A binder for small ribosomal subunit protein eS27 from Methanopyrus kandleri faced a chemically mixed site, with aromatic and aliphatic side chains lying among polar and charged groups. The problem was to cover nonpolar surface without depriving those groups of hydrogen-bonding partners. All structures and outcomes described here were computed, and none was measured experimentally.

Target sequence: MDEKRFLKRFTESDLVPQPRSRFLRVECVDCGNEQIIFGNASTEVKCHICGRTLAKPTGGKAKILTKIKEVLE

Starting minibinder, 79 residues: PPYPYSPEFAEKYPHLVRLLDIMIEKYGKDATMITEAVHQMAGQISPDEAAEIGIRLAEKLNPEMAREMREIYERIKNQ

Modelled complex:
């Protein structure tokens, strides 16, 4: 187990105690289309070109199912 | 309409829908990306907050589009 991830004070992932809503620029792994996803999307997000599911809602942070190119804001 | 807005979104954000339709017609893909992002937030925030978020996202993609979005949105709101 990686003790260094624990020592980073839970800052890089779902360990942040008060996560902020963020937008994510993603790339569809099926067709390469770029799309912006709201990090707390309340509905399922699909690629508008090929229809692949890119994210699923969880009531908080969405589960991202594709490649994240950039975190915006 | 150039984007398939949900009925709930169109009812709550009529000014933003007008703005986004104009932007999609002029800027194409860049404006569609913004529209998709803002549409995902439907029902969570005020119309002005939604527009501001869209404009700030646009600043990262196409600064000219963002400046125009802000100008046109203000005109739509004040009619």
């Amino acid at each position: 187990m990686d003790e260094k991830r624990f020592l980073k004070r839970f800052t890089e992932s779902d360990l942040v105690p008060q996560p902020r809503s963020r937008f994510l620029r993603v790339e569809c792994v099926d067709c390469g289309n770029e799309q912006i996803i709201f990090g707390n999307a309340s509905t399922e997000v699909k690629c508008h070109i090929c229809g692949r599911t890119l994210a699923k809602p969880t009531g908080g942070k969405a589960k991202i199912l594709t490649k994240i190119k950039e975190v915006l804001e | 309409p150039p984007y398939p807005y949900s009925p709930e979104f169109a009812e709550k954000y009529p000014h933003l829908v007008r703005l986004l339709d104009i932007m999609i017609e002029k800027y194409g893909k860049d404006a569609t990306m913004i529209t998709e992002a803002v549409h995902q937030m439907a029902g969570q925030i005020s119309p002005d907050e939604a527009a501001e978020i869209g404009i700030r996202l646009a600043e990262k993609l196409n600064p000219e589009m963002a400046r125009e979005m802000r100008e046109i949105y203000e005109r739509i709101k004040n009619q």

The starting design, which the model could not place reliably on the target, served as the first parent sequence. Each variant was compared with the parent sequence and replaced it only by ranking better. Residues belong to the binder unless marked as the target's.

The first variant, Q40Y+Q44M, replaced two glutamines in helix 3 whose partners could not be assigned. It ranked worse than the starting design and was discarded. Its placement was also uncertain, so no contact explained the result.

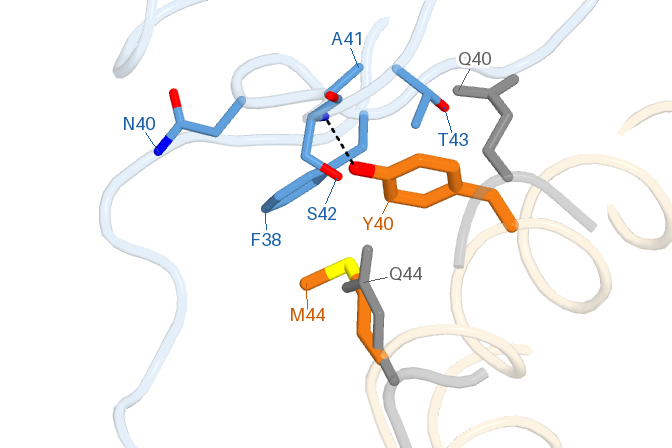
Q40Y+Q44M near target F38, N40, A41, S42 and T43, with the old binder overlaid on the new pose, old side chains in gray, new ones in orange and target residues in blue. Throughout, dashed lines are the polar contacts of just the one model drawn; the text counts only contacts that most of the models share.

E36T+M41V+L57I altered two positions in helix 3 and one in helix 4, again with no known contacts. This variant ranked slightly better and became the parent sequence. A defined pose emerged, with T36 against target Q35 and H48, V41 against target F23 and F38, and I57 against target F23. Removing a charge or fitting branched side chains to the aromatic patch may have helped, but the contributions could not be separated.

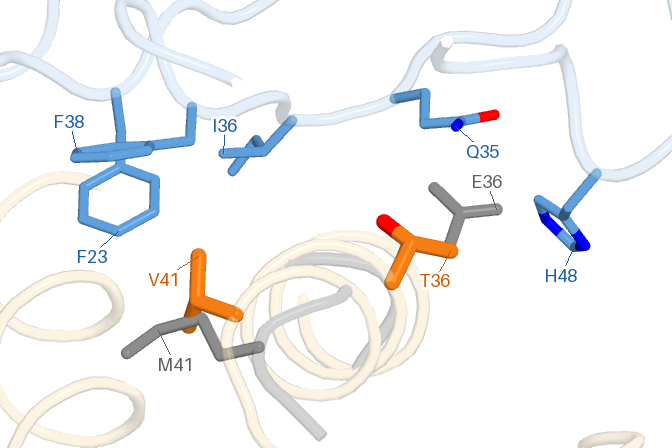
E36T+M41V with target F23, Q35, I36, F38 and H48, the old binder overlaid on the new pose.

A37M lengthened a helix 3 side chain that rested on target F23 and I36. Predicted binding was essentially unchanged, and alanine was retained. Methionine reached the same partners, while contacts gained elsewhere, including I57 with target I36, may have been offset by losses such as Q40 with target I37.

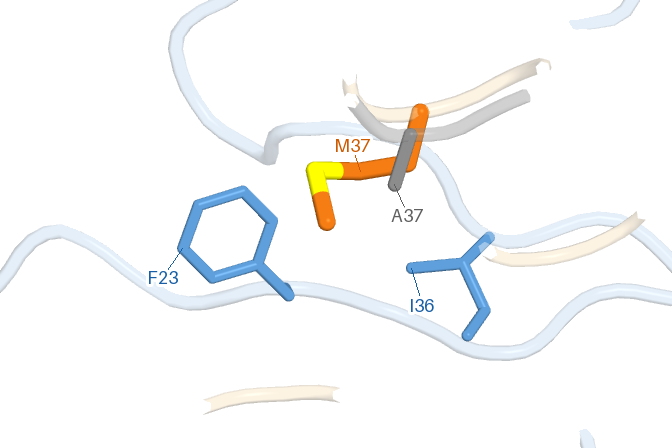
A37M beside target F23 and I36.

Q44M was next tested alone, at a position where glutamine had no persistent partner. The substitution was predicted to stabilize the complex and was carried forward. M44 only grazed target F38, and I57 took over from L61 against target I36. A nonpolar side chain plausibly suited the edge of the aromatic patch. The result also cast suspicion on Q40Y in the first variant, although the parent sequences differed.

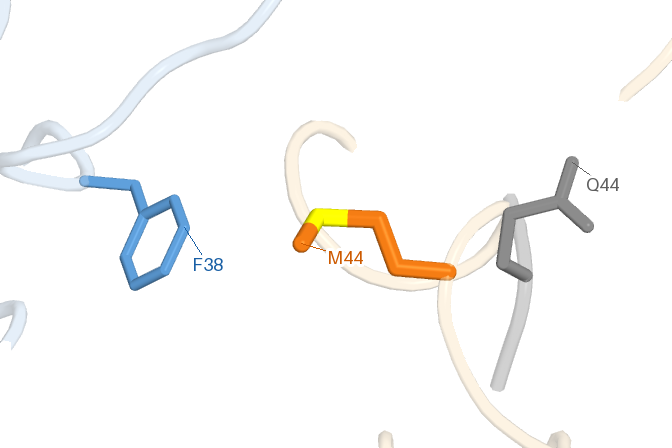
Q44M and target F38, with the old binder overlaid on the new pose.

K29N+T36S+V41M fell entirely within helix 3. K29 had no regular partner, T36 touched target Q35 and H48 and hydrogen-bonded to the backbone of target I36, and V41 lay on target F23 and F38. By the model, the variant was far less likely to bind, and it was dropped. No dependable pose remained to show which substitution was responsible.

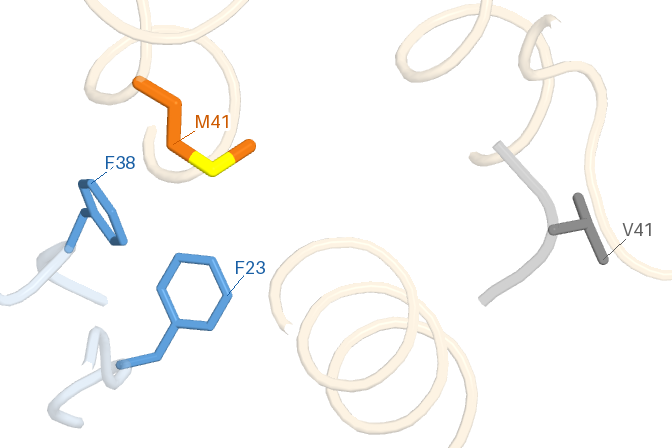
V41M with target F23 and F38, the old binder overlaid on the new pose.

T36S+V41M+G43Q repeated the changes at those two contact positions and added a side chain at G43, which had made no lasting contact. The combination was predicted to strengthen binding and became the parent sequence. S36 kept target Q35 and the backbone hydrogen bond, while P4 took over the contact with target H48. M41 covered target F23 and F38, Q43 hydrogen-bonded to target T43, and M44 reached target S42. The contrast with the preceding variant suggested that K29N had been harmful, that G43Q was helpful, or both.

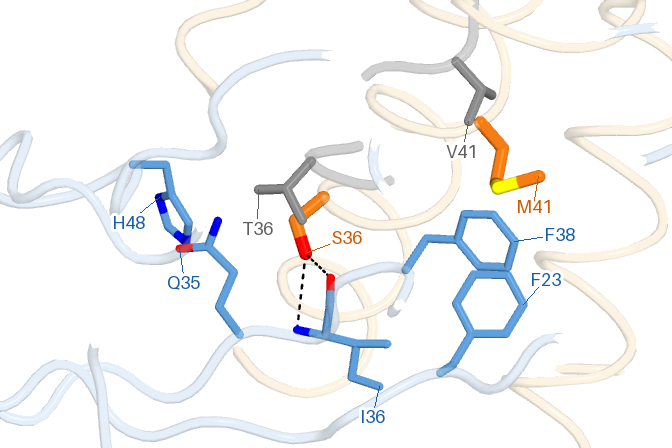
T36S+V41M among target F23, Q35, I36, F38 and H48.

D30E extended an acidic helix 3 residue that had no consistent contact with the target. A slight stabilization of the complex was predicted, and the substitution was kept. E30 found no partner either, so contacts did not explain the gain. Glutamate's greater helix propensity was one possible cause.

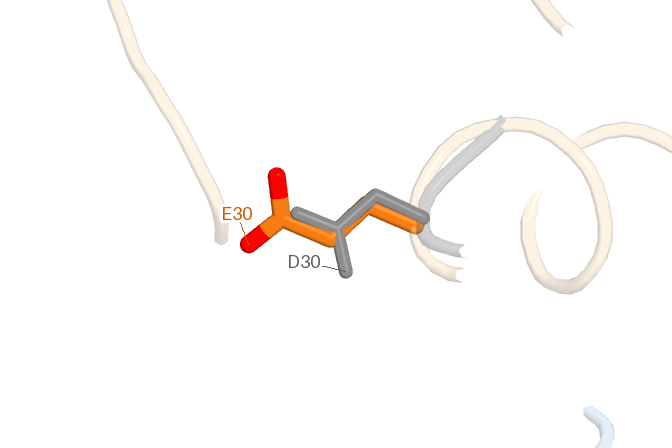
D30E, with no target residue near enough to be drawn.

A37F+Q40F introduced aromatic rings where helix 3 met a target strand. A37 lay on target F23 and I36 and shared a backbone-to-backbone hydrogen bond with the latter, while Q40 lay along target I37 and F38 and hydrogen-bonded to the backbone of target F38. The variant ranked far worse and was rejected. It could no longer be placed reliably, perhaps because the rings crowded the strand and phenylalanine could not replace the amide's hydrogen bond.

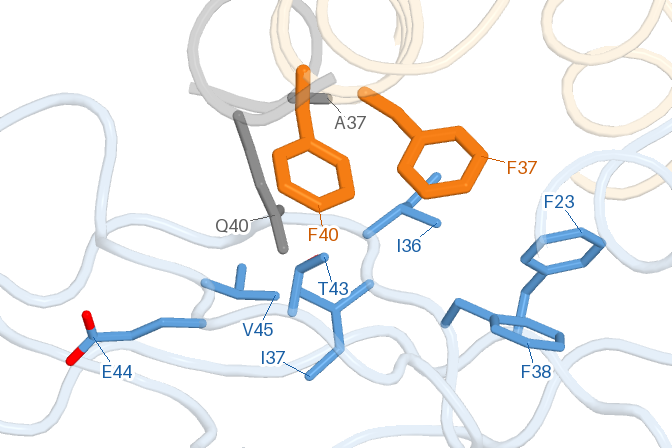
A37F+Q40F with target residues including F23, I36, I37 and F38.

A37V+Q40Y+L61M changed the same strand-facing pair, together with a helix 4 leucine that brushed target I36. Binding was predicted to weaken, so the parent sequence stood. V37 kept its nonpolar partners but lacked the backbone hydrogen bond. Y40 met target F38 and A41 and bonded to the backbone of target S42 instead of F38. P4 also lost target H48, and K29 lost a salt bridge it had by then formed with target E34, suggesting that the new side chains had displaced the helix.

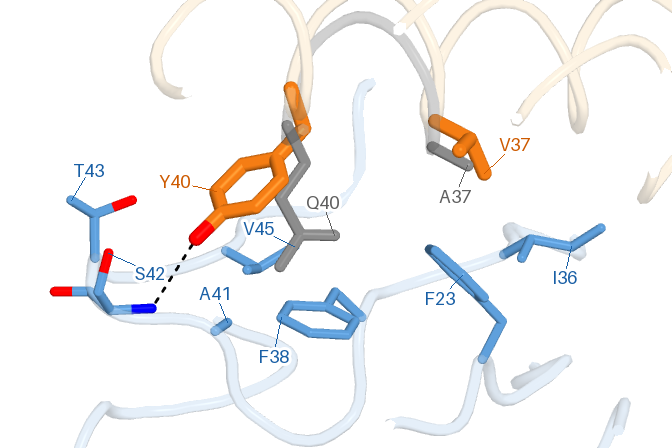
A37V+Q40Y with target residues including F23, I36, F38, A41 and S42.

P4N replaced a loop proline that sat against target H48. The substitution was predicted to destabilize the complex and was not retained. N4 made only marginal contact with the histidine, and the K29 salt bridge disappeared, although I45 and S46 reached target E3. Proline's ring probably offered both a packing surface and a stiffer loop.

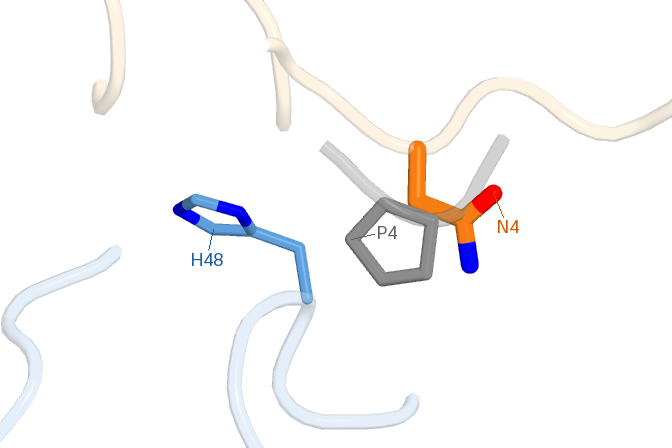
P4N beside target H48.

Q43E exchanged the amide that hydrogen-bonded to target T43 for a carboxylate of similar size. This variant ranked worse, and glutamine stayed. E43 lost the bond and scarcely reached the threonine, which suggested that the position favored a neutral side chain or a hydrogen-bond donor.

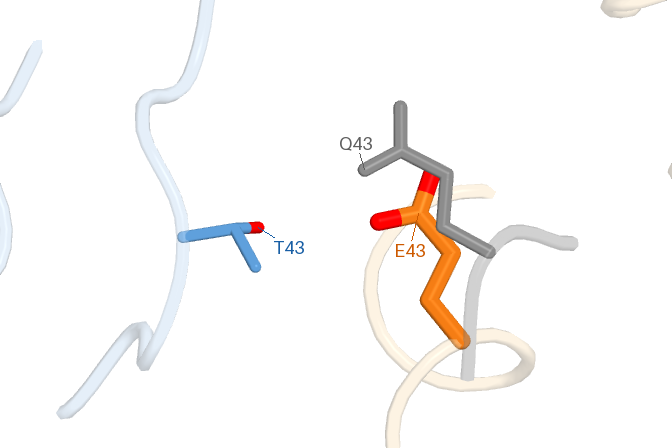
Q43E beside target T43.

K29A+M33V shortened two helix 3 residues: K29, which formed the salt bridge with target E34, and M33, which lay across target R25, E34 and I36. A large destabilization of the complex was predicted, and the variant was discarded. The model found no reliable pose. Loss of the charge pair, of methionine's reach, or of both could have loosened this end of the helix.

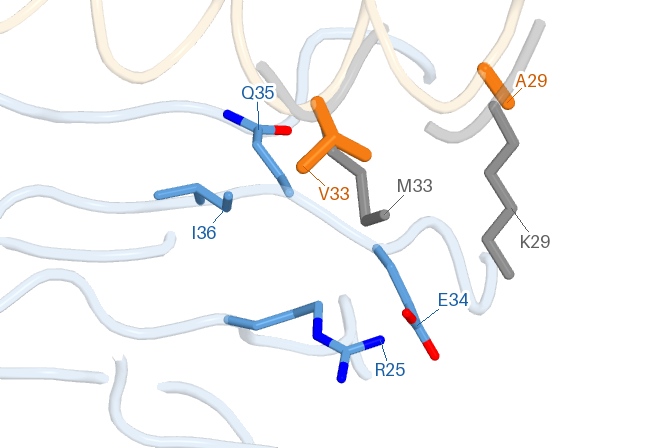
K29A+M33V with target R25, E34, Q35 and I36.

Q43E+M44H+N78G altered the hydrogen-bond partner of target T43, the methionine resting on target F38, and a helix 5 residue with no regular contact. It ranked far worse and was set aside. E43 and H44 both hydrogen-bonded to target S42 in place of the former contacts, I57 left target I36, and D48 approached the like charge of target E3. The decline exceeded that of Q43E alone, plausibly because nonpolar packing at position 44 was lost, though an effect of glycine on helix 5 could not be excluded.

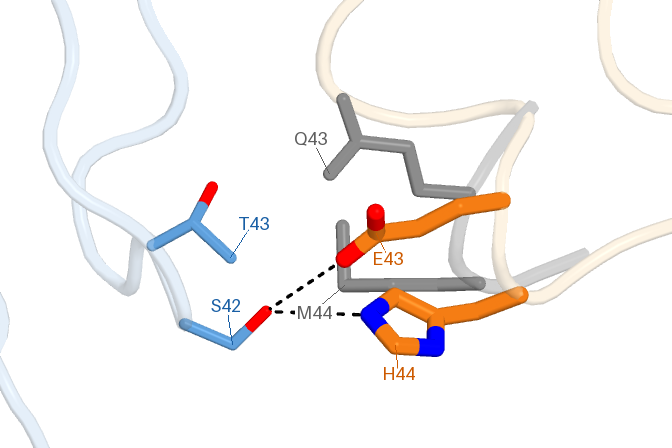
Q43E+M44H with target S42 and T43, the old binder overlaid on the new pose.

Y13N+A42V changed a loop residue and a helix 3 residue, neither in sustained contact with the target. By the model, this variant was more likely to bind, and it became the parent sequence. N13 and V42 gained no partners, so the contacts offered no explanation. Either substitution might have acted through the binder's own fold.

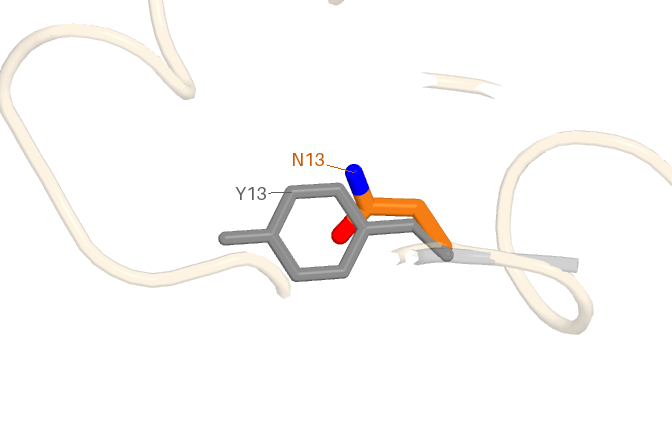
Y13N, with the old binder overlaid on the new pose and no target residue near enough to be drawn.

K29N+T35A+I57L replaced the lysine paired with target E34, a helix 3 threonine without a regular partner, and the isoleucine on target F23 and I36. Weaker binding was predicted, and none of the substitutions was kept. N29 only skimmed target N33 and E34, while L57 held target F23 but traded target I36 for L72. The missing salt bridge was a plausible cost, though it was not isolated.

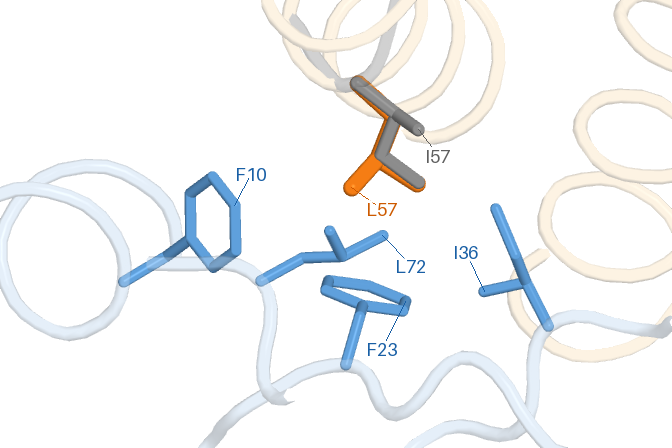
I57L with target F10, F23, I36 and L72.

T35A alone removed the hydroxyl and branching of that same threonine, which had no lasting target contact. The variant ranked worse and was dropped. A35 made no such contact either, pointing to an indirect effect within the binder. The preceding decline therefore could not be assigned securely to K29N or I57L.

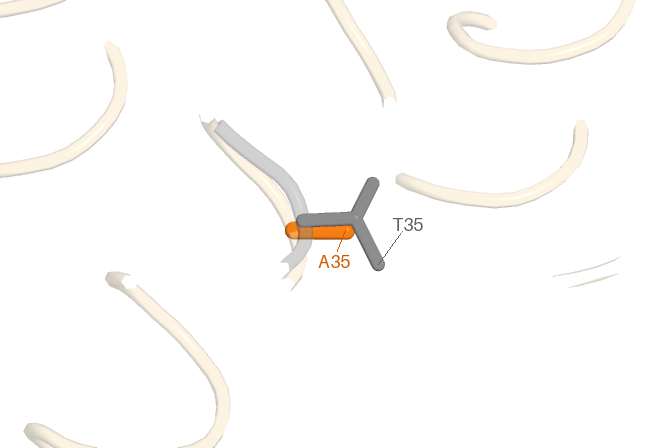
T35A, with no target residue close enough to appear.

In T32S+S36T+I53L, the outgoing T32 grazed target H48, S36 touched target Q35 and bonded to the backbone of target I36, and I53 in helix 4 bridged target L7 and F23. The combination was predicted to weaken binding greatly and was rejected. S32 left target H48 as T36 reached it, L53 lost target L7, and both the K29 salt bridge and the Q43 hydrogen bond vanished. Threonine had served at position 36 in earlier parent sequences, so any penalty from it probably depended on its surroundings.

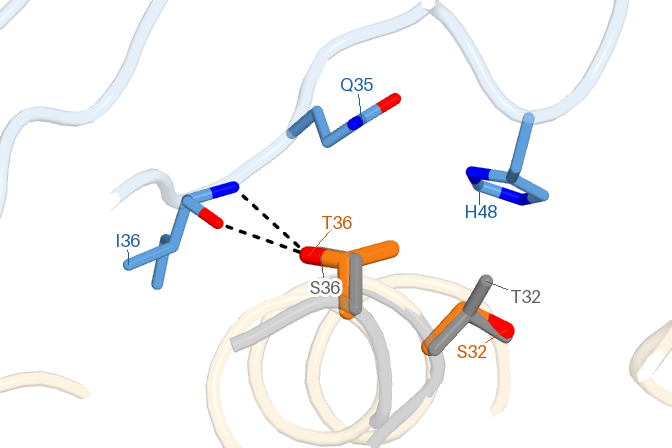
T32S+S36T with target Q35, I36 and H48.

S36T+M44H+R56K changed the same strand-bonded serine, the methionine now touching target E3, F38 and S42, and a helix 4 arginine that brushed target F10 and T11. The model rated this variant far less likely to bind, and the parent sequence stood. K56 settled against target F10, but H44 made only faint contacts and, like M41, lost target F38. The hydrogen bonds from positions 36, 40 and 43 were all absent. Both variants containing M44H had thus fared very poorly, which implicated histidine without isolating it.

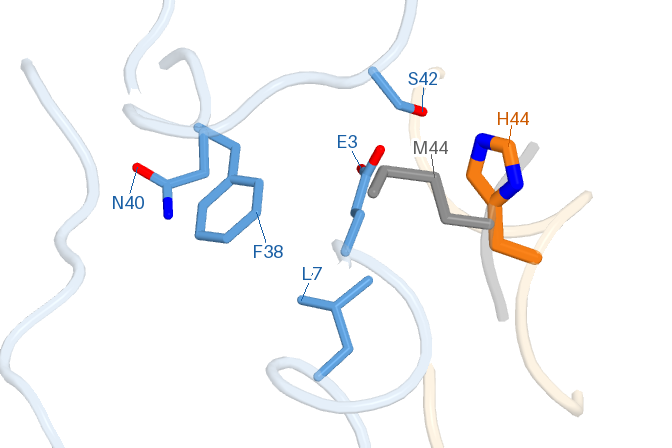
M44H with target E3, L7, F38, N40 and S42.

T32S by itself removed a methyl group from the helix 3 residue that lightly touched target H48. It was predicted to destabilize the complex and was not adopted. S32 still grazed the histidine, but the K29 salt bridge and the contact of M44 with target S42 were lost, while M41, M44 and I45 reached target F6. The methyl group may have helped set the position of the helix.

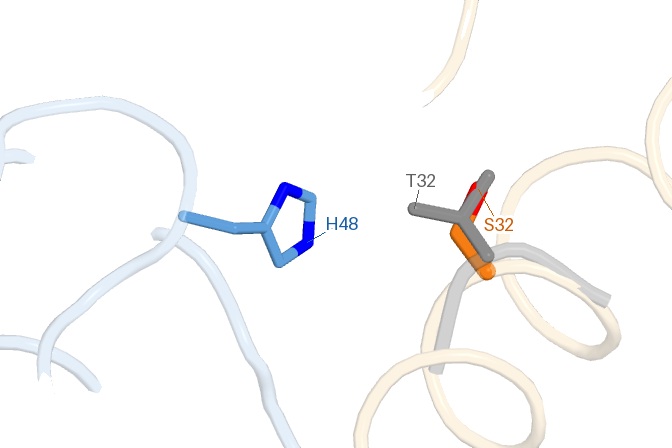
T32S beside target H48.

The best design overall was the parent sequence established by Y13N+A42V: PPYPYSPEFAEKNPHLVRLLDIMIEKYGKEATMITSAVHQMVQMISPDEAAEIGIRIAEKLNPEMAREMREIYERIKNQ

It differed from the start by Y13N+D30E+E36S+A42V+G43Q+Q44M+L57I, with position 41 restored to methionine. It ranked far better than the starting design, and its interface was predicted with moderate confidence.

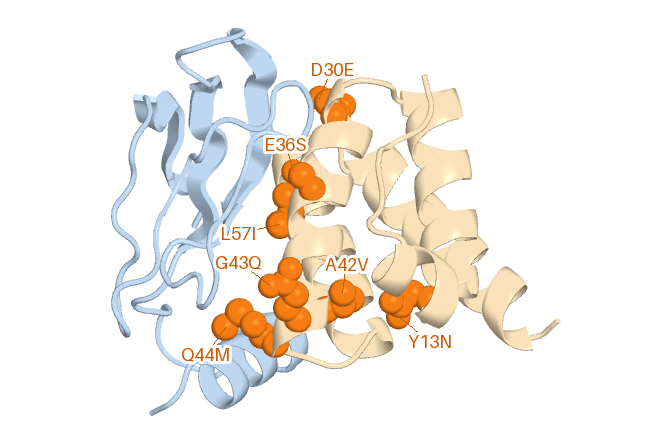
The final complex, with the target in pale blue, the binder in pale orange and side chains that differ from the start as orange spheres.

Taken together, the predictions favored a binder that covered the target's nonpolar patch while hydrogen-bonding to the adjoining strand. Flexible methionines at 41 and 44, isoleucines at 53 and 57, and alanine at 37 together covered target L7, F23, I36 and F38. A small hydroxyl side chain at 36 and a glutamine at 40 bonded to the backbone of target I36 and F38, respectively, and a neutral amide at 43 paired with target T43. Around this center, the preferred design had a lysine at 29 opposite target E34, a long methionine at 33 across target R25, E34 and I36, and Y3 and P4 against target H48.

Single substitutions argued against a carboxylate at 43, asparagine at 4, and trimming the threonines at 32 and 35, even though those threonines had little or no target contact. With less certainty, because the evidence came from combined substitutions, the predictions also disfavored aromatic rings at 40, histidine at 44, shorter side chains at 29 and 33, and phenylalanine or valine at 37, where unbranched methionine was tolerated.